Substitutions in an antibody Fv against a thioesterase domain-containing protein

The target is a thioesterase domain-containing protein from Actinomycetes.

Target sequence: MTVTAEAIYALAPYVRTLGVRFDRIAPDRVVARLAHSAALSTTGGGLHGGAVMGLADATAAVCAALNGSPGVAPATADSTTHFLRPVTDSAIATAVPMRVSARQVVVTVEVRDASGELCAHVVQTVRLLPPGT

Starting Fv, with each chain numbered sequentially: VH: QVQLVQSGAEVKKPGSSVKVSCKASGYTFTDYFMSWVRQAPGQGLEYLGYIVFYFNIKNYNEKFKGRVTITADKSTSTAYMELSSLRSEDTAVYYCARGLPVDEDTPDQDVWGQGTMVTVSS VL: DVVMTQSPLSLPVTLGQPASISCRSSQSLLDVFGETFLNWFQQRPGQSPRRLIYKVSNRASGVPDRFSGSGSGTDFTLKISRVEAEDVGVYYCMQDLETPYTFGQGTKLEIK

Folding the sequences together gives this model.
Amino acid sequence: MTVTAEAIYALAPYVRTLGVRFDRIAPDRVVARLAHSAALSTTGGGLHGGAVMGLADATAAVCAALNGSPGVAPATADSTTHFLRPVTDSAIATAVPMRVSARQVVVTVEVRDASGELCAHVVQTVRLLPPGT
Amino acid sequence: QVQLVQSGAEVKKPGSSVKVSCKASGYTFTDYFMSWVRQAPGQGLEYLGYIVFYFNIKNYNEKFKGRVTITADKSTSTAYMELSSLRSEDTAVYYCARGLPVDEDTPDQDVWGQGTMVTVSS
Amino acid sequence: DVVMTQSPLSLPVTLGQPASISCRSSQSLLDVFGETFLNWFQQRPGQSPRRLIYKVSNRASGVPDRFSGSGSGTDFTLKISRVEAEDVGVYYCMQDLETPYTFGQGTKLEIK
């Protein structure tokens, strides 16, 4: 199965607006990144926590959708983010499925900076909604 | 090889509807955009909208949004475009196309159906 | 909607001579990643369109190297270094950054 980044941007235009790029789009692992910019900064000069959460959410939702049947829509049920270090350059999110079921996927996302330091850890539950629900 | 085959020409009366089909082969239908474009006689190209089945995503040009419905059938790898409340200015060749917008998997190519002439006359 | 404006709309050219078509967009076609979403299409008489150029300057598969694209921001150009008989047709620029995607009016290239 091959889904393009353009299809993801069509699904959720906010993902393009935030500036999220996808390096790998596959059911076993989705990798995305978000460059730091002044527009995405927090008071201390690092990447805003909301931007980190937006990157993680997008990466997790795609990972979950790829573990469902074509035509299902991903819908976040909950997300828990632990912010461990500020991101002062690029943020790199790696999403992997933790548990896959017919109606939901639990996804783990690790957000690292360009040096490979773990900056945030996310566990997200994504429902898989059938077409027309 | 990627191929798009459309349904045949149609002659319709004003106020009626038309549904044009586009059968895809040679690729994973559900993962890509399927776009619809029309061309009135002697005129340029006009974008109608798209569908990506995998995410149940549809987008319509607001000029046509109240009258255009784009659907797909995964089991037959077929996309459909229905235009309702037909007017004489809807007379055009209707195309389906893959590669609009540019497809990251095959950014250097596009595939178009052969076109379906829809004539609206009283 | 993003308006795409082409010039000229009619382009008679002598075989073997160069041709140039301009396209202007009503707003920048640059995305947040620094990529510019401008395409050129060719429609030969009686045929479906086909892409010639994507993202300003990249030739599509099977397109001869006599076709080239250039430009930035809102101003773009398609050039044919030496026009051949098979180049007769209508050429469209098209933006695929913002929905609805939009085409220019077309430029009809004819051999004189």

All structures and effects described here come from computation, and none has been measured by experiment.

Does heavy Ile57→Met weaken or strengthen binding to the target? It is predicted to weaken it greatly. In the starting design, our first baseline, this CDR-H2 isoleucine rests against Ala10 and Leu11 on a target helix. Methionine is also hydrophobic, though longer and more flexible, but the variant cannot be placed reliably on the target, so no new contacts explain the loss.

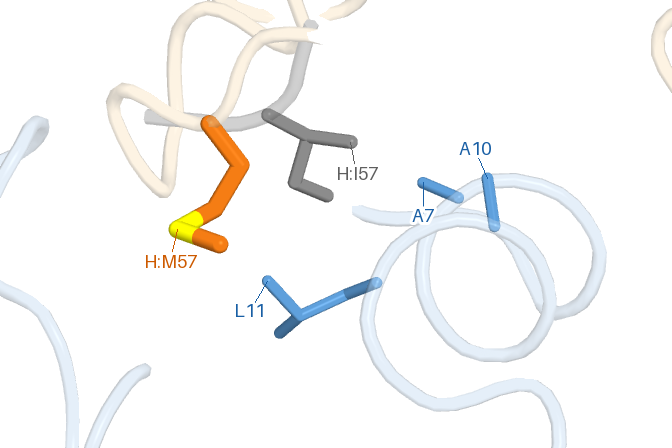
Heavy Ile57→Met, with the old side chain in gray, the new one in orange, and target Ala7, Ala10 and Leu11 in blue. Each close-up shows one of several predicted models, with close polar atoms joined by dashes; the description keeps to bonds found in a majority of the models.

Does heavy Ile57→Lys improve binding? No, predicted binding is far worse, and again no dependable complex emerges. Lysine would bring a charge to target Ala10 and Leu11, whose nonpolar side chains cannot compensate for it, a plausible reason for the drop.

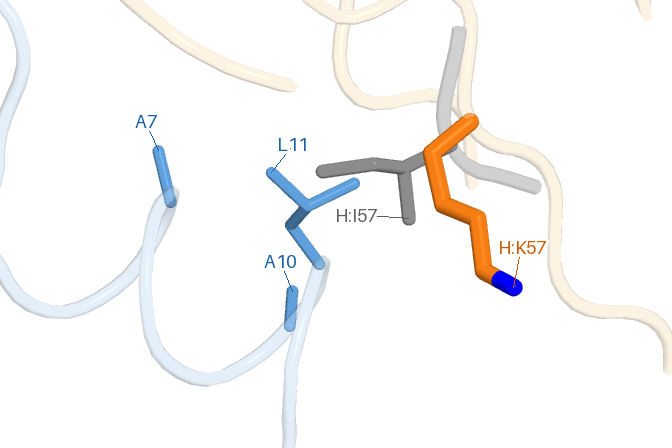
Heavy Ile57→Lys beside target Ala7, Ala10 and Leu11.

Is binding increased, decreased or unchanged by heavy Phe33→Arg together with heavy Phe55→Leu? Sharply decreased, in the prediction. In the baseline, Phe33 of CDR-H1 lies against target Glu6, Ala7 and Ala10, while Phe55 of CDR-H2 covers target Val3, Ala7, Ile8, Leu11 and Ala65. The variant's placement is uncertain. Taking two rings off this largely nonpolar surface is probably costly, but the round cannot apportion the blame.

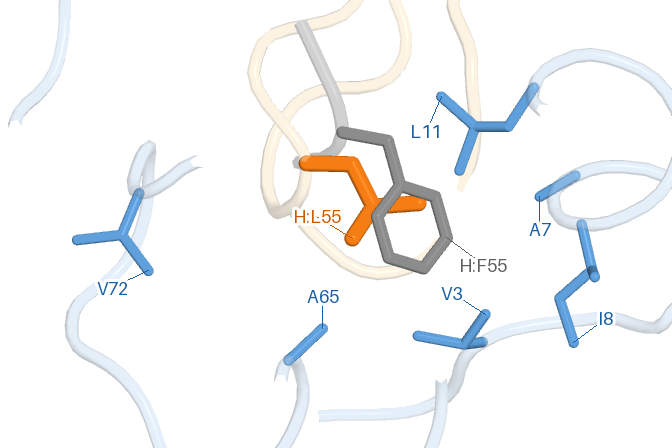
Heavy Phe55→Leu among target Val3, Ala7, Ile8, Leu11 and Ala65.

How does heavy Tyr54→Ser affect recognition of the target? Modelled recognition suffers badly. This CDR-H2 tyrosine touches target Met1, Val3, Leu66 and Pro70 and hydrogen-bonds to the backbone of Ala65, while its own backbone bonds to that of target Gly71. Serine gives no trustworthy arrangement, presumably because it is too small to span that surface.

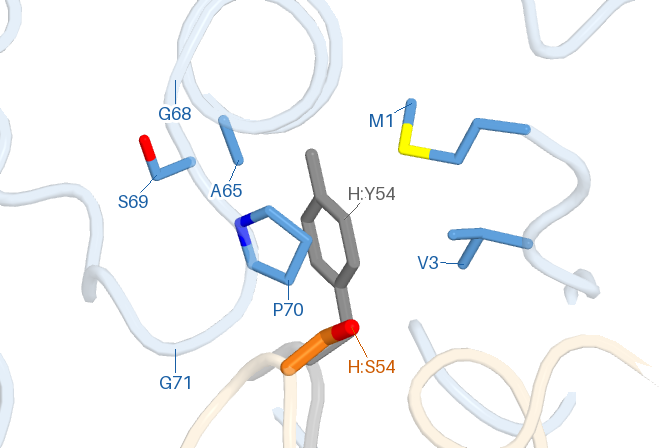
Heavy Tyr54→Ser, laid onto the earlier design's pose, near target Met1, Val3, Ala65, Pro70 and Gly71.

Does heavy Asp103→Tyr weaken or strengthen binding? It strengthens predicted binding. The aspartate, in CDR-H3, only grazes target Thr4, whereas tyrosine settles against target Met1 and Val3, whose hydrophobic side chains likely suit a ring better than a carboxylate. Its neighbours engage too: heavy Leu100 meets target Glu6, and the backbones of heavy Pro101 and Val102 hydrogen-bond to target Thr4. Heavy Phe33 loses touch with target Glu6. This variant becomes the baseline.

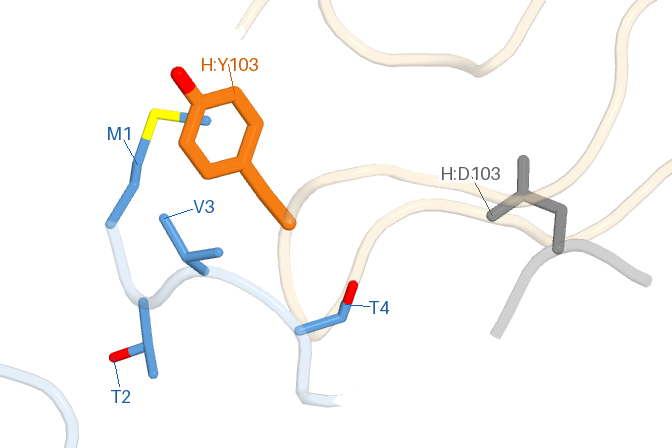
Heavy Asp103→Tyr beside target Met1 through Thr4, with the old binder laid onto the new pose.

Do heavy Ile57→Met and heavy Tyr103→Phe together improve binding? Yes, according to the prediction. Heavy Met57 keeps contact with target Leu11 and exchanges Ala10 for Pro74. Heavy Phe103 holds target Met1 and Val3 and adds Thr2, so the hydroxyl seems dispensable. Heavy Phe33 and Val52 now reach target Leu11, and heavy Tyr50 hydrogen-bonds to the backbone of target Ala10, although some contacts with target Val3, Thr4 and Ala7 are lost elsewhere.

Neither substitution can take the credit alone. Since heavy Met57 fares badly in the first round, its effect appears to depend on the rest of the binder. Both substitutions enter the baseline.

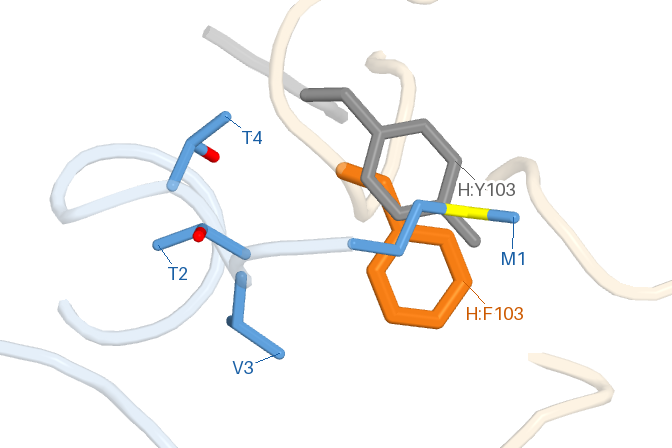
Heavy Tyr103→Phe beside target Met1, Thr2, Val3 and Thr4.

Would you class binding after light Asp31→Ile as increased, decreased or unchanged? Computed binding is greatly decreased. This CDR-L1 aspartate lies against target Arg16 and forms a salt bridge with it. The isoleucine variant has no reliable binding mode, which suggests that the charge pair is an anchor a hydrophobic side chain cannot replace.

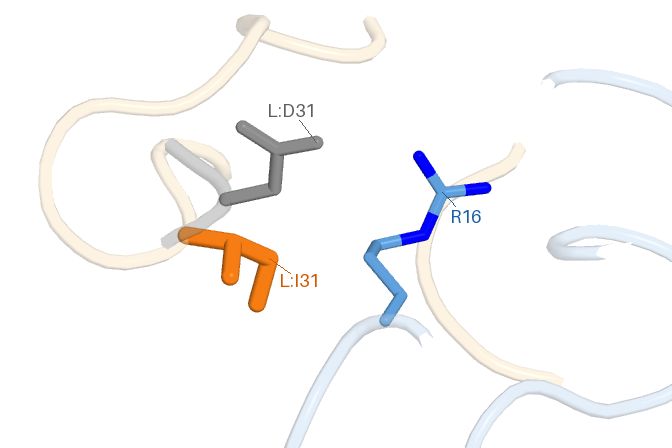
Light Asp31→Ile, laid onto the earlier design's pose, beside target Arg16.

What does light Val32→Asn do to recognition? Recognition is predicted to suffer severely. The CDR-L1 valine sits against target Arg16 and Gly19, while asparagine hydrogen-bonds to the backbone of target Arg16 and Thr17. Meanwhile heavy Met57 loses target Pro74, and heavy Phe103 loses target Thr2. A polar group must shed water to bond across an interface, and the new bonds may not repay that cost.

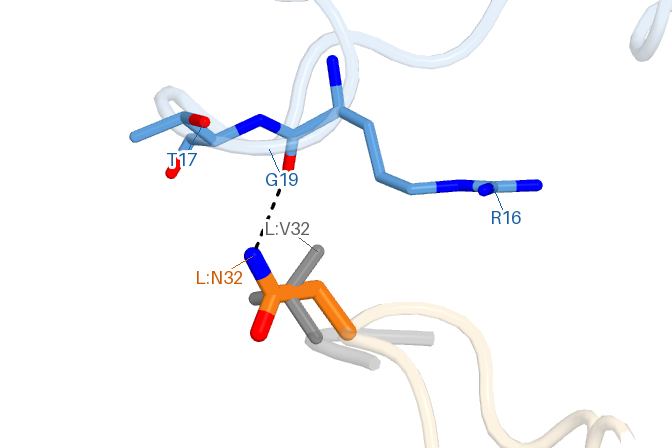
Light Val32→Asn near target Arg16, Thr17 and Gly19.

Does light Phe33→Leu weaken or strengthen binding? It weakens modelled binding by a wide margin. This CDR-L1 ring spreads over target Tyr9, Arg16, Gly19, Val20 and Arg21. Leucine gains a backbone hydrogen bond to Arg21 but no longer reaches Arg16 or Val20, and heavy-chain contacts with target Ala10 and Leu11 slip as well. The patch seems to need the breadth of a ring.

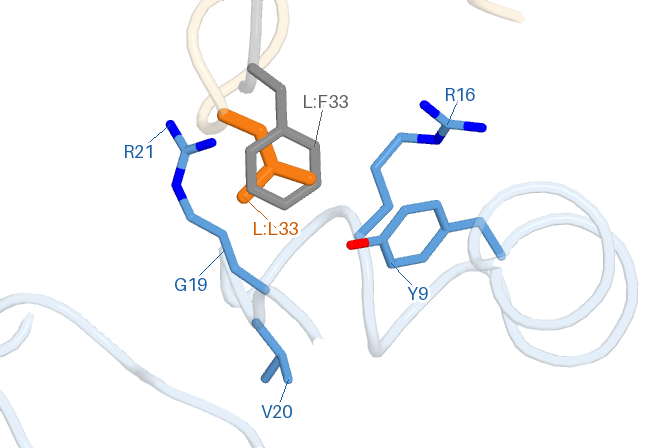
Light Phe33→Leu among target Tyr9, Arg16, Gly19, Val20 and Arg21.

Does heavy Tyr50→Leu improve binding? No, it is expected to make binding worse. This CDR-H2 tyrosine hydrogen-bonds to the backbone of target Ala10, which leucine, shorter and lacking a hydroxyl, only brushes. The binder shifts, with heavy Tyr54 and Phe55 meeting target Leu66 while heavy Phe33 leaves target Ala10 and Leu11. The tyrosine may therefore help hold the Fv in position on the helix.

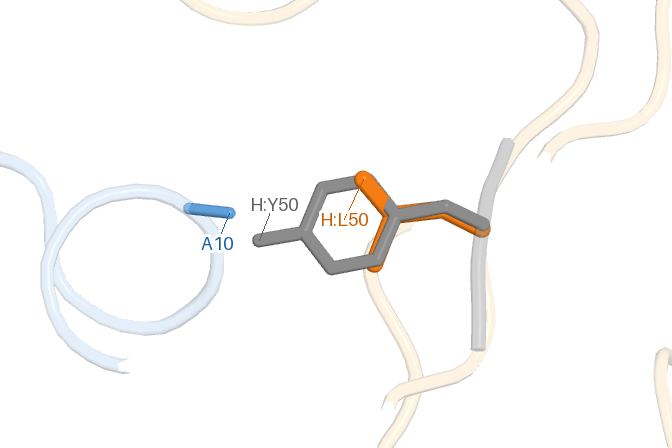
Heavy Tyr50→Leu beside target Ala10, with the old binder laid onto the new pose.

Does light Val32→Asp leave binding increased, decreased or unchanged? Predicted binding is steeply decreased. Aspartate makes only faint contact with target Arg16 and Gly19, where valine fits more closely, and it forms no salt bridge with the arginine. Heavy Phe33 and Val52 also lose target Leu11. Taken with the asparagine result, this suggests a preference for a nonpolar side chain here.

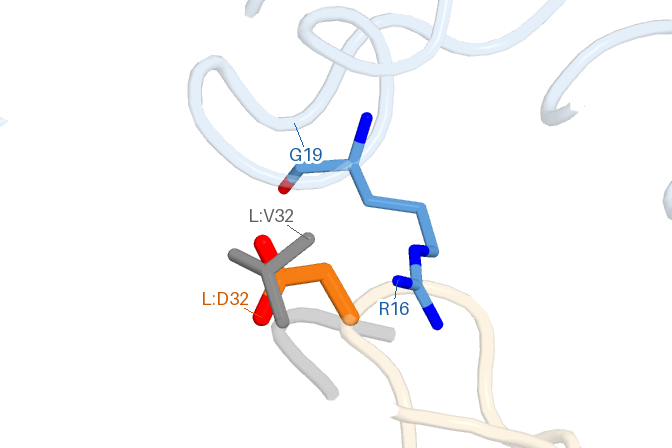
Light Val32→Asp near target Arg16 and Gly19.

How well does the binder recognise the target after heavy Phe53→Tyr? Predicted recognition improves. The CDR-H2 phenylalanine hardly reaches Gly71 in a target loop, while tyrosine rests against it, with no contact changes elsewhere. Glycine leaves its backbone accessible, and the slightly longer side chain may fit against it more snugly. Heavy Tyr53 joins Met57 and Phe103 in the baseline.

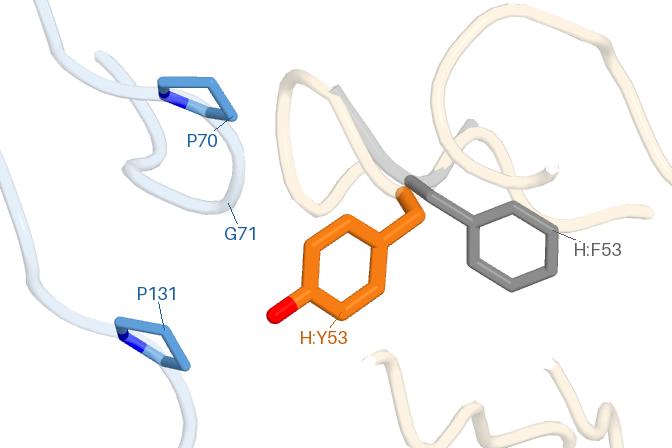
Heavy Phe53→Tyr near target Pro70, Gly71 and Pro131.

Does light Lys55→Arg weaken or strengthen binding? It greatly weakens computed binding. Both residues form a salt bridge from CDR-L2 to target Glu6, so that contact does not explain the result. The bulkier arginine tip may disturb the fit elsewhere: although backbone hydrogen bonds to target Thr4 and Arg16 appear, heavy Phe33, Met57 and Leu100 lose target Leu11, Pro74 and Ala7, respectively.

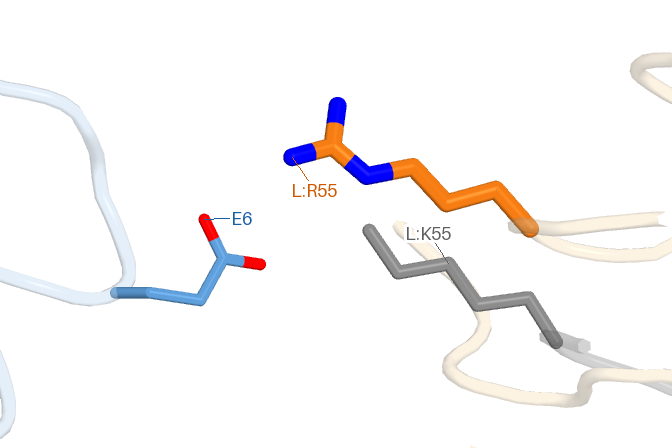
Light Lys55→Arg beside target Glu6.

Does heavy Glu104→Gly improve binding? No, the prediction is roughly neutral. This CDR-H3 glutamate contacts target Thr2 and Thr4 and shares a backbone hydrogen bond with Thr2, whereas glycine merely skims target Met1, Thr2 and Thr4. Those contacts apparently bring little net benefit. The baseline keeps its glutamate.

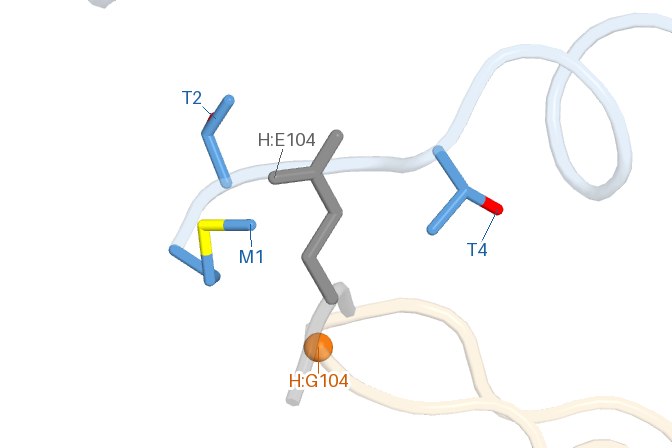
Heavy Glu104→Gly near target Met1, Thr2 and Thr4.

With heavy Tyr53 now present, is binding increased, decreased or unchanged by light Val32→Asn? Decreased in the prediction, though less severely than before. In this baseline valine only lightly touches target Arg16, Thr17 and Gly19, and asparagine hydrogen-bonds to the backbone of Arg16. The cost may lie farther away, where heavy Phe33 and Val52 lose target Leu11 and heavy Tyr50 loses its hydrogen bond to target Ala10.

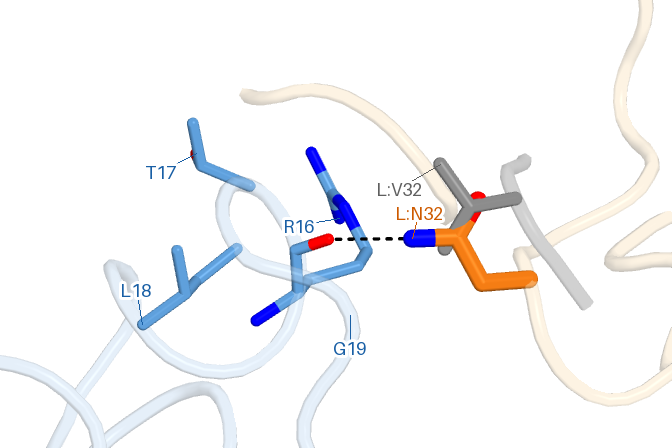
Light Val32→Asn beside target Arg16, Thr17, Leu18 and Gly19.

What happens to recognition with light Lys55→Tyr? Modelled recognition suffers heavily, and lysine stays. The salt bridge to target Glu6 becomes a hydrogen bond, and the same heavy-chain contacts disappear as with arginine. Because arginine keeps the charge and also fares badly, lysine's slender shape probably matters.

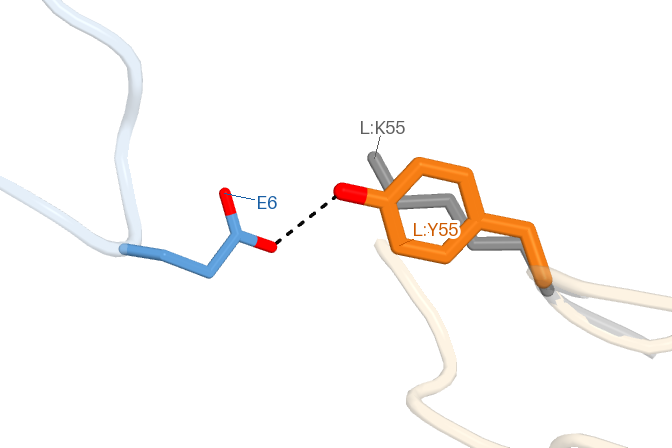
Light Lys55→Tyr beside target Glu6, with the old binder laid onto the new pose.

The best design in the series carries heavy Phe53→Tyr, Ile57→Met and Asp103→Phe. It is predicted to bind far better than the start, and its interface is modelled with confidence.

Final sequence: VH: QVQLVQSGAEVKKPGSSVKVSCKASGYTFTDYFMSWVRQAPGQGLEYLGYIVYYFNMKNYNEKFKGRVTITADKSTSTAYMELSSLRSEDTAVYYCARGLPVFEDTPDQDVWGQGTMVTVSS VL: DVVMTQSPLSLPVTLGQPASISCRSSQSLLDVFGETFLNWFQQRPGQSPRRLIYKVSNRASGVPDRFSGSGSGTDFTLKISRVEAEDVGVYYCMQDLETPYTFGQGTKLEIK

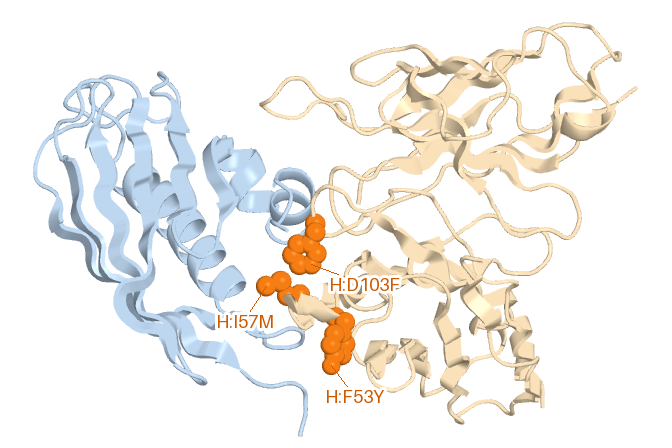
The whole final complex, with the target in pale blue, the binder in pale orange and the side chains that differ from the start as orange spheres.

Against this target, the predictions favor aromatic and hydrophobic side chains over the N-terminal stretch, the helix that follows it and the region around Gly71. Heavy position 103 does best with a ring against target Met1 and Val3. Heavy Phe33 and Phe55, changed only as a pair, cover the surface around target Leu11, while heavy Tyr50 bonds to the backbone of target Ala10, and heavy Tyr53 and Tyr54 meet target Gly71. Heavy position 57 suits a nonpolar residue, with methionine favored only in the company of heavy Phe103. Heavy position 104 tolerates losing its side chain.

On the light chain, the predictions favor Asp31 opposite target Arg16, Lys55 opposite target Glu6, a nonpolar Val32, and the broad ring of Phe33 across target Tyr9 and Gly19 through Arg21. They argue against shrinking the interface rings, placing lysine at heavy 57, making light 32 polar, or replacing either salt-bridging residue, even when the replacement keeps the charge or offers a hydrogen bond.